The binder covers a patch on a Burkholderiales response regulator made up of one helix face and the neighbouring loops, where hydrophobic side chains lie among charged ones.

Target sequence: MDIKLTRVLVVDDEPELRGLLQRYLQGQGLQVHVLPDTGGLEALLASAHFDVLVLDVMLPGEDGFAACRRLRAAGHRIPIVMLTARGDPGDRILGLDTGADDYLCKPFSPRELLARIQAQLRRQALLGSHPRPRAAGEPA

The starting design is a helical minibinder of 69 residues that meets this patch mainly through helices 3 and 4.

Starting sequence: PSLEEIVYRALSAEEDADGALRAYRRVRRRYGAKATLDALIEVLFPGHFAGDRRNFKILKEVLDRVEAE

Here is the predicted structure of the unmutated complex.
Amino acid sequence: MDIKLTRVLVVDDEPELRGLLQRYLQGQGLQVHVLPDTGGLEALLASAHFDVLVLDVMLPGEDGFAACRRLRAAGHRIPIVMLTARGDPGDRILGLDTGADDYLCKPFSPRELLARIQAQLRRQALLGSHPRPRAAGEPA
Amino acid sequence: PSLEEIVYRALSAEEDADGALRAYRRVRRRYGAKATLDALIEVLFPGHFAGDRRNFKILKEVLDRVEAE
């Protein structure tokens, strides 16, 4: 019987950070796919299963807030952890309106990101295979 | 000190990637392959260097060489 491997999709436009995130998270036993922007994001989500999306806010073209809103409007319920620039509480409030499930401010350690991914996986296990974001009016 | 600090200091004391790789291997021998690799990746994460791009490049090259093994 095969153990299900957790699959994480990371969208970040910095090649160095993308590479480091992939290396670290794979070293923790996760399967990691990376994208440099939101191009092809929905097609990839339709063609493969992912357990968590890690989505940078500061992306070329469509920013991460806009992408998160678009995914939620299209019915995607994948847990989303946003990577945000260091900012005031207003940035966090704007993020909550997008339907994201958690936020992590840069700079961060990869241990912090792993902990948030694991927290989302625990929520998913408690809620079954279809976790719903709190911003959609559901309890956490 | 944390293993990340041990790795940072040991590798940063070296003048080039060859020296840093030798230092990395000494740390790995003492602390284990997985723990040392995780520590090197942590050290390379954004926000842990105060603008020392030469040192970052050396340590990144060590990571690349280790992963190619």
């Amino acid at each position: 019987m095969d153990i299900k491997l957790t699959r994480v999709l990371v969208v970040d436009d910095e090649p160095e950070l993308r590479g480091l995130l992939q290396r670290y998270l794979q070293g923790q036993g996760l399967q990691v796919h990376v994208l440099p922007d939101t191009g092809g994001l929905e097609a990839l989500l339709a063609s493969a299963h992912f357990d968590v999306l890690v989505l940078d806010v500061m992306l070329p073209g469509e920013d991460g807030f806009a992408a998160c809103r678009r995914l939620r409007a299209a019915g995607h319920r994948i847990p989303i952890v946003m990577l945000t620039a260091r900012g005031d509480p207003g940035d966090r409030i704007l993020g909550l309106d997008t339907g994201a499930d958690d936020y992590l401010c840069k700079p961060f350690s990869p241990r912090e990101l792993l902990a948030r991914i694991q927290a989302q996986l625990r929520r998913q296990a408690l809620l079954g295979s279809h976790p719903r974001p709190r911003a959609a009016g559901e309890p956490a | 000190p944390s293993l990340e600090e041990i790795v940072y200091r040991a590798l940063s004391a070296e003048e080039d990637a060859d020296g840093a790789l030798r230092a990395y291997r000494r740390v790995r021998r003492r602390y284990g392959a997985k723990a040392t690799l995780d520590a090197l990746i942590e050290v390379l994460f954004p926000g842990h260097f105060a603008g020392d791009r030469r040192n970052f490049k050396i340590l990144k090259e060590v990571l690349d060489r280790v992963e190619a093994e």

All structures here are computed, and each change in binding is a structure prediction model's estimate for that variant, not a measurement. Mutations are always on the binder, and each is made on the running best and compared with it.

Trial 1. If Lys60 is changed to Gln, the target is predicted to find the binder an essentially unchanged partner. Lys60, on helix 4, sits near the like charge of target Arg23, whereas Gln only grazes target Leu20 and Arg23. Removing the positive charge is apparently not enough to help, and the starting design stays the running best.

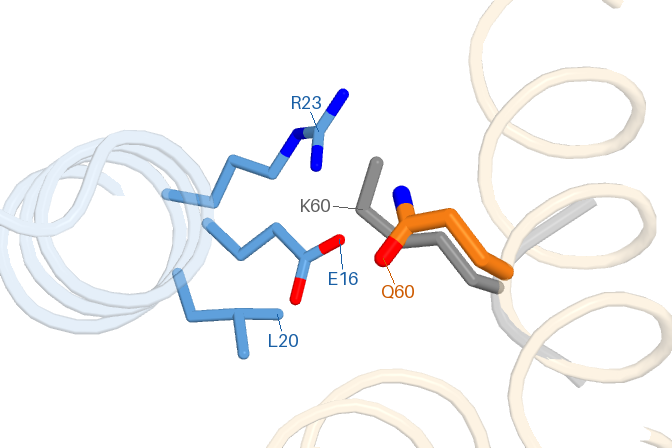
Lys60 to Gln near target Glu16, Leu20 and Arg23, with the old side chain in gray, the new one in orange and target residues in blue. In every panel, a dashed line is a polar contact in that particular model; some don't hold up in repeat predictions, and the text doesn't count them.

Trial 2. Predicted binding after Glu67 to Leu is weaker. Glu67, near the end of helix 4, lies against target Arg23 and forms a salt bridge with it. Leu cannot pair with that charge, and the model finds no reliable placement for the variant, so it is dropped.

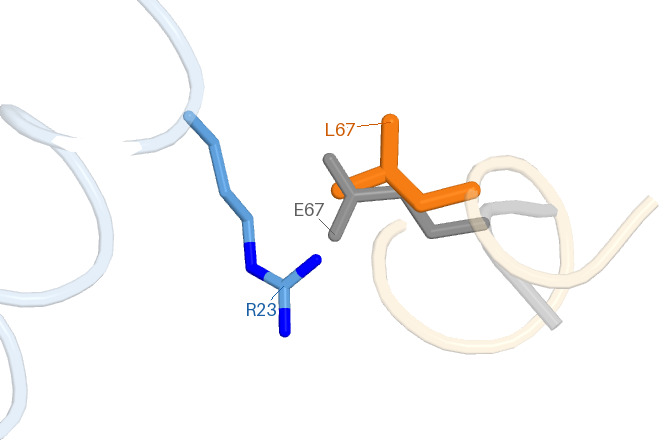
Glu67 to Leu beside target Arg23.

Trial 3. Under His48 to Tyr, modelled binding to the target is far better. His48, on helix 3, only brushes target Ser109. In the new pose, Tyr48 hydrogen bonds to target Glu14 and rests against Glu16 and Leu17. Binder Phe49 also gains contact with target Leu17 and Lys106, and binder Glu42 with target Arg111, while binder Asp38 leaves target Tyr24. The larger ring seems to reseat the binder, so the benefit may extend beyond the residue itself. Tyr48 is carried forward.

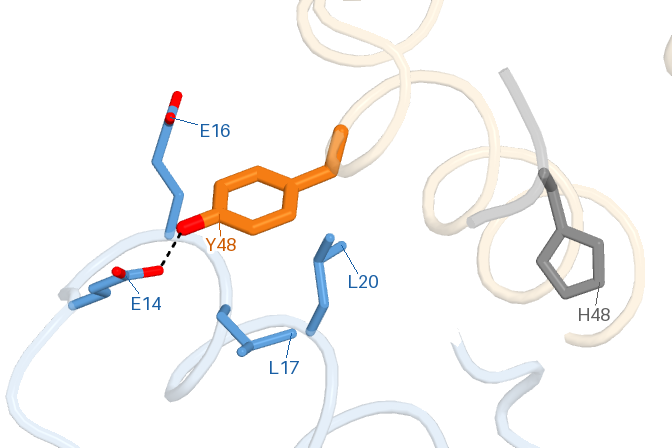
His48 to Tyr with target Glu14, Glu16, Leu17 and Leu20, the old binder laid onto the new pose.

Trial 4. The Glu67 to Arg variant shows a large loss in predicted affinity. The mutation replaces the salt bridge to target Arg23 with a like charge, so repulsion is a plausible cause, though the pose is too uncertain to show it. Glu67 stays.

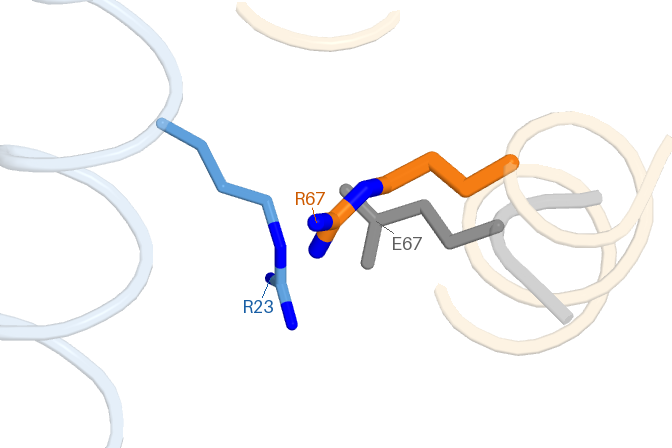
Glu67 to Arg beside target Arg23.

Trial 5. With Lys34 to Phe on the binder, computed binding is down against the running best. Lys34, on helix 3, hydrogen bonds to the backbone of target Gly27. Phe has no side-chain donor and makes only glancing contact there, which probably accounts for the loss. Lys34 stays.

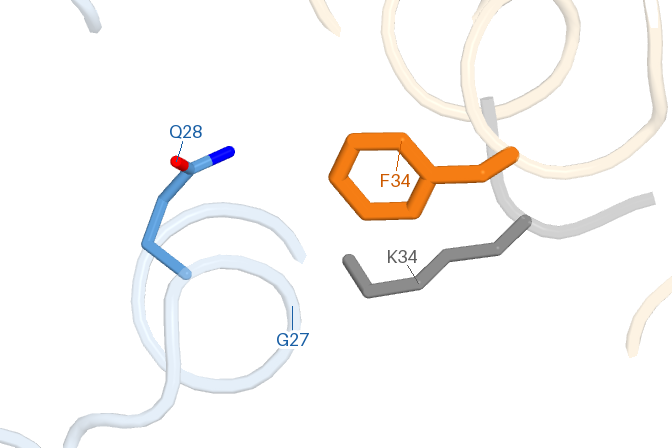
Lys34 to Phe near target Gly27 and Gln28.

Trial 6. If Lys60 is changed to Leu, the target is predicted to find the binder a much tighter partner. The like charge beside target Arg23 disappears, Leu lightly touches target Glu16, Leu20 and Arg23, and binder Lys57 gains a salt bridge to Glu16. Gln also removed the charge without helping, so a more hydrophobic side chain may suit this spot, although Gln was tried before Tyr48 was in place. Such light contact does not fully explain so large a gain. Leu60 joins the running best.

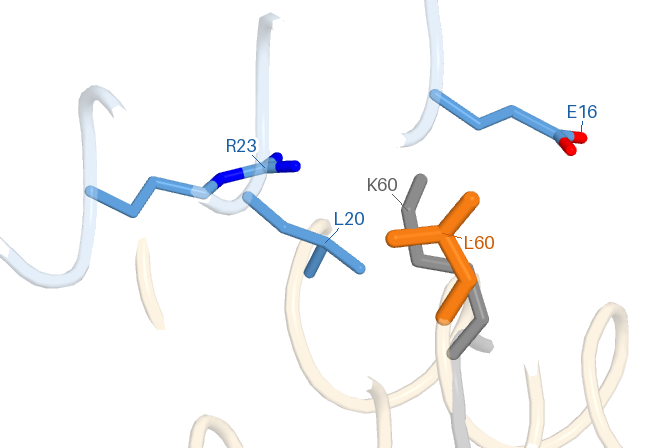
Lys60 to Leu near target Glu16, Leu20 and Arg23.

Trial 7. Predicted binding after Phe49 to Ala is far weaker. The ring of Phe49, on helix 3, lies across target Leu17 and the loop residues Lys106, Pro107 and Phe108. A methyl group is presumably too small to span that surface, and the variant has no dependable pose. Phe49 stays.

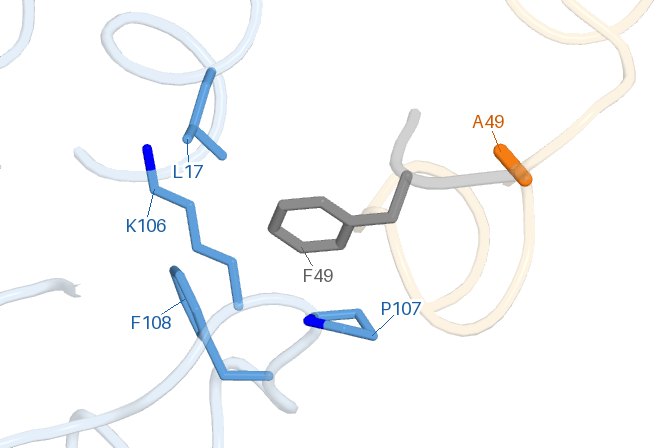
Phe49 to Ala with target Leu17, Lys106, Pro107 and Phe108, the variant laid onto the earlier design's pose.

Trial 8. Under Phe56 to Tyr, modelled binding is worse. Phe56, on helix 4, contacts target Glu16 and Leu20. Tyr keeps only Glu16, and binder Phe45 loses its contact with target Tyr24. The added hydroxyl may keep the ring from settling against the leucine, and the mutation is discarded.

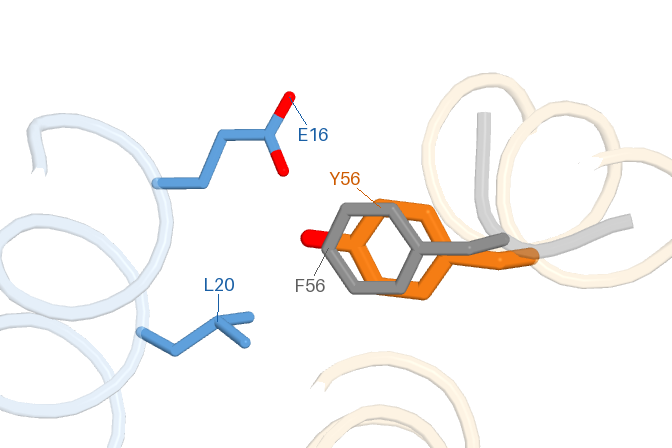
Phe56 to Tyr near target Glu16 and Leu20.

Trial 9. The Glu42 to Asn variant shows about the same predicted affinity. Glu42, on helix 3, rests on target Tyr24 and Arg111 and forms a salt bridge with the latter, while the shorter, neutral Asn just skims Tyr24 and Pro110. Binder Leu60 gains contact with target Glu16, but binder Phe45 leaves target Phe108 and binder Tyr48 loses its hydrogen bond to target Glu14. Either these shifts offset one another or the lost contacts contribute little. The running best is unchanged.

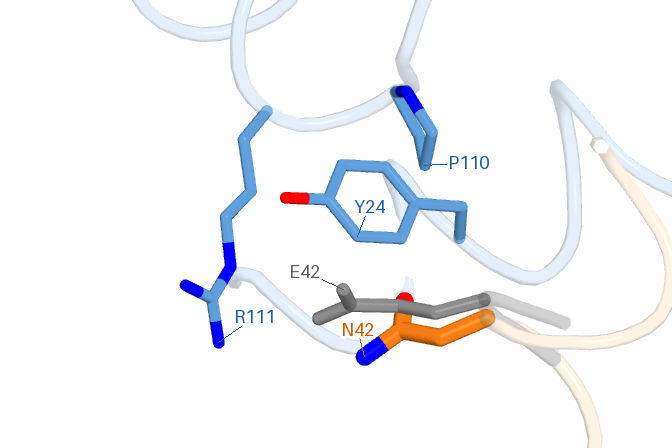
Glu42 to Asn near target Tyr24, Pro110 and Arg111.

Trial 10. With Glu4 to Ser on the binder, computed binding is roughly flat. Glu4 reaches from helix 1 to form a salt bridge with target Arg111, and Ser makes no lasting contact. The hydrogen bond from binder Tyr48 to target Glu14 also goes. Neither interaction looks essential, perhaps because polar pairs at an interface's edge compete with water. Ser4 is not adopted.

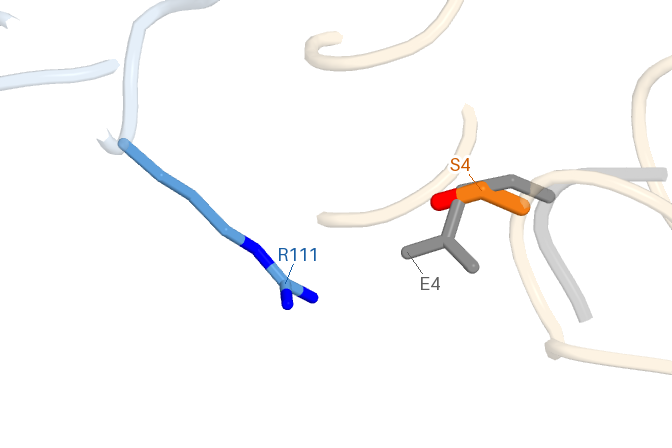
Glu4 to Ser near target Arg111.

Trial 11. If Leu60 is changed to Tyr, the target is predicted to find the binder about as good a partner as before. Where Leu makes light contact, Tyr settles against target Glu16 and Leu20 and hydrogen bonds to Arg23, while binder Tyr48 again loses its bond to target Glu14. The position appears to accept either sizeable uncharged side chain, and the extra contact brings no net gain. Leu60 stays.

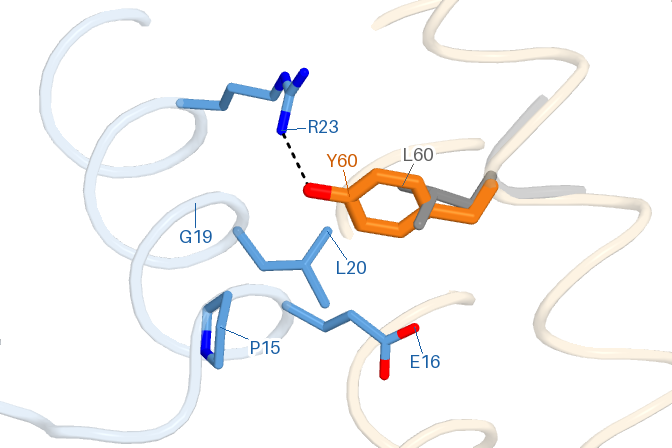
Leu60 to Tyr near target Glu16, Leu20 and Arg23.

Trial 12. Predicted binding after Glu67 to Leu, now alongside Tyr48 and Leu60, is far weaker. Leu again removes the charge that pairs with target Arg23, and again no trustworthy pose emerges. The gains elsewhere do not seem to make that salt bridge dispensable, so Glu67 stays.

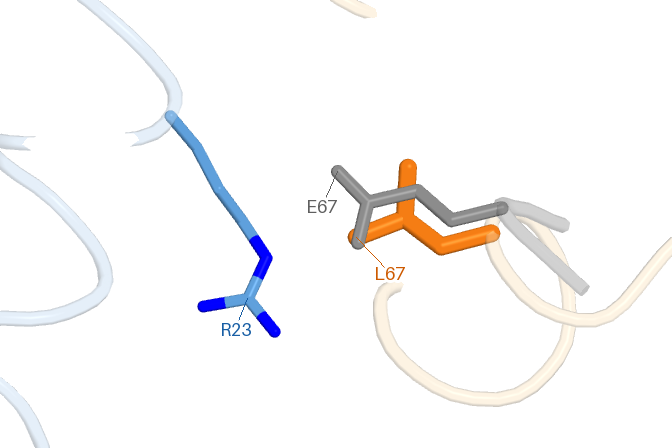
Glu67 to Leu beside target Arg23.

Trial 13. Under Glu67 to Met, modelled binding is far worse. Met is long and flexible but only grazes target Arg23, and the bond from binder Tyr48 to target Glu14 is lost too. Taken with Leu and Arg, this suggests that position 67 needs its negative charge and that reach alone is no substitute. Met67 is discarded.

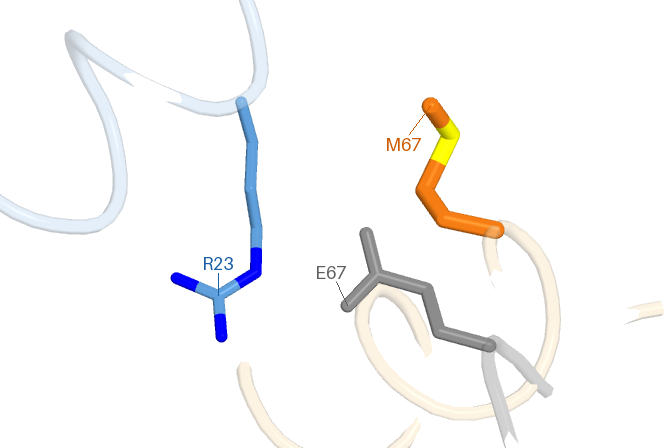
Glu67 to Met beside target Arg23.

Trial 14. The Phe45 to Val variant shows a gain in predicted affinity. Phe45, on helix 3, sits in the hydrophobic centre of the patch against target Leu17, Leu20, Leu21, Tyr24, Phe108 and Pro110. Val gives up Leu17 and Tyr24 and keeps the rest. Meanwhile binder Asp38 gains contact with target Tyr24 and a hydrogen bond to Gln28, and binder Glu42 hydrogen bonds to Tyr24. The smaller hydrophobic side chain probably lets helix 3 seat more closely. Val45 is carried forward.

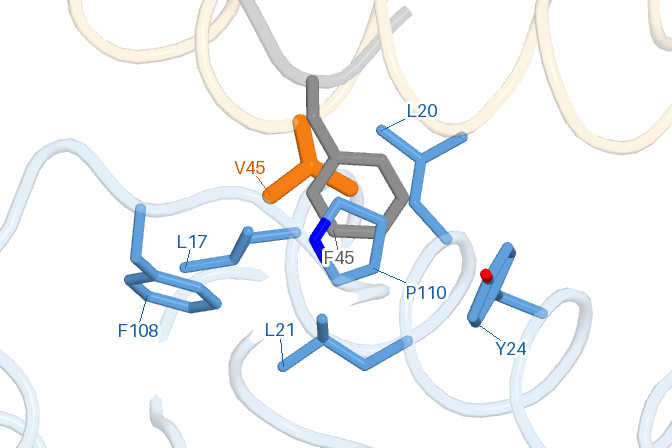
Phe45 to Val among target Leu17, Leu20, Leu21, Tyr24, Phe108 and Pro110.

Trial 15. With Leu44 to Ser on the binder, computed binding is down. Both side chains reach target Leu20 from helix 3, and binder Leu60 now contacts it too, but binder Asp38 and Glu42 lose, respectively, their packing and their hydrogen bond with target Tyr24. A small polar residue likely covers Leu20 less well and may shift the helix. Leu44 stays.

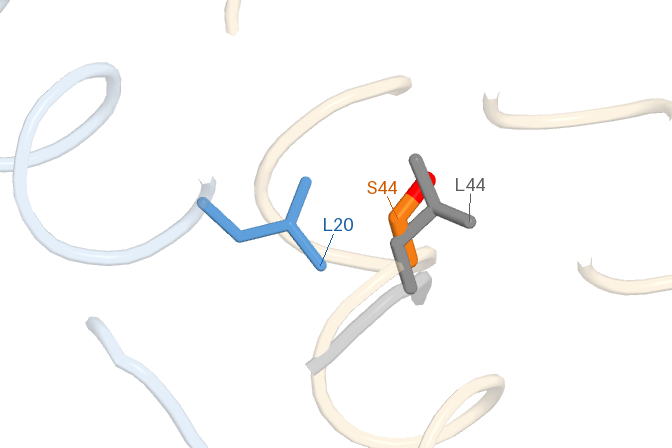
Leu44 to Ser beside target Leu20.

Trial 16. If Phe49 is changed to Tyr, the target is predicted to find the binder a largely unchanged partner. Tyr keeps contact with target Lys106, Pro107 and Phe108 but not Leu17, and binder Glu42 leaves target Arg111. Set against the Ala result, this suggests that a large ring on the loop is what matters. The running best keeps Phe49.

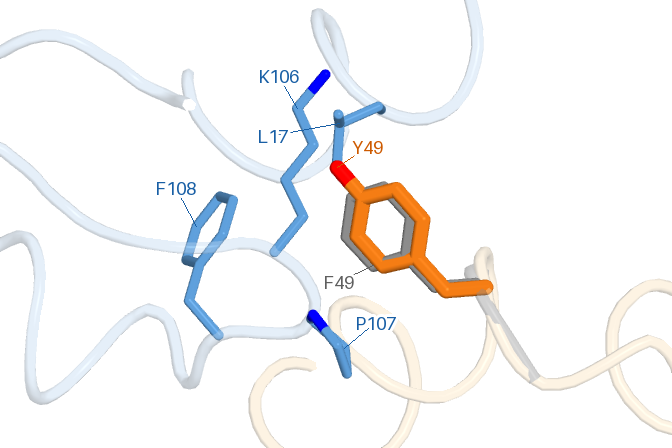
Phe49 to Tyr with target Leu17, Lys106, Pro107 and Phe108.

Trial 17. Predicted binding after Lys34 to Asp is weaker. The hydrogen bond to the backbone of target Gly27 goes, Asp finds no stable contact, and binder Asp38 slips off target Tyr24. Like Phe, Asp cannot donate a side-chain hydrogen bond, which points to a need for a donor with Lys's reach. Lys34 stays.

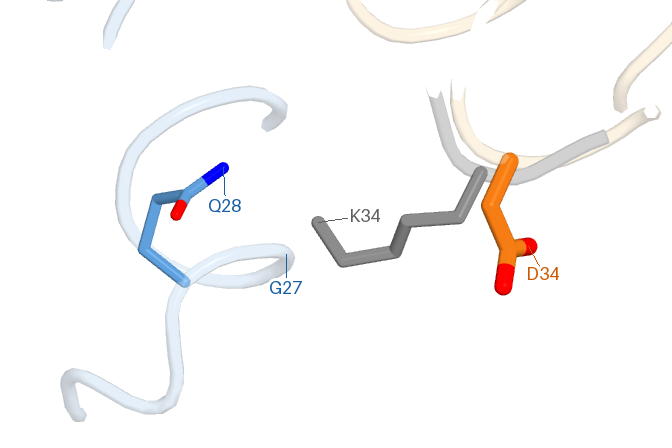
Lys34 to Asp near target Gly27 and Gln28.

Trial 18. Under Val45 to Lys, modelled binding is far worse. Val45 nestles among target Leu20, Leu21, Phe108 and Pro110, and the Lys variant cannot be placed with confidence. Burying a charge among these nonpolar residues is the likely cost, and Val45 stays.

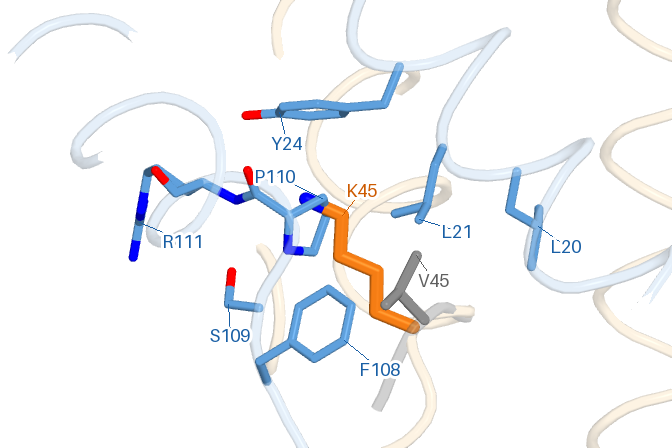
Val45 to Lys with target Leu20, Leu21, Tyr24, Phe108 and Pro110, the variant laid onto the earlier design's pose.

The best design overall carries His48 to Tyr, Lys60 to Leu and Phe45 to Val. It is predicted to bind far better than the start, with a confidently modelled interface.

Final sequence: PSLEEIVYRALSAEEDADGALRAYRRVRRRYGAKATLDALIEVLVPGYFAGDRRNFKILLEVLDRVEAE

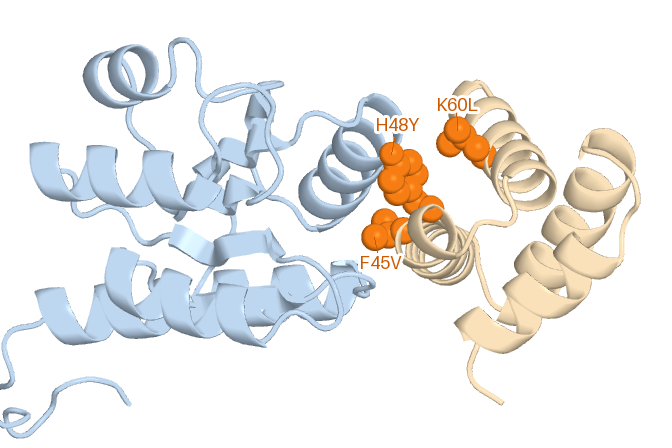
The final complex, with the target in pale blue, the binder in pale orange and the side chains that differ from the start as orange spheres.

Against this target, the predictions favor a hydrophobic centre on binder helix 3. Position 45 does best with compact Val against target Leu20, Leu21, Phe108 and Pro110, supported by Leu44 on target Leu20. Aromatic rings lie alongside: Tyr48 over target Glu16 and Leu17, and Phe or Tyr at 49 on the target loop from Lys106 to Phe108. On helix 4, the predictions favor Phe at 56 and a sizeable uncharged residue, Leu or Tyr, at 60.

The polar anchors that appear to matter are binder Glu67, paired with target Arg23, and binder Lys34, bonded to the backbone of target Gly27. The salt bridges to target Arg111 can each be lost with little predicted effect. The predictions disfavor a positive charge facing Arg23 or buried in the centre, removing either anchor, shrinking position 44 or 49, and adding a hydroxyl to the ring at 56.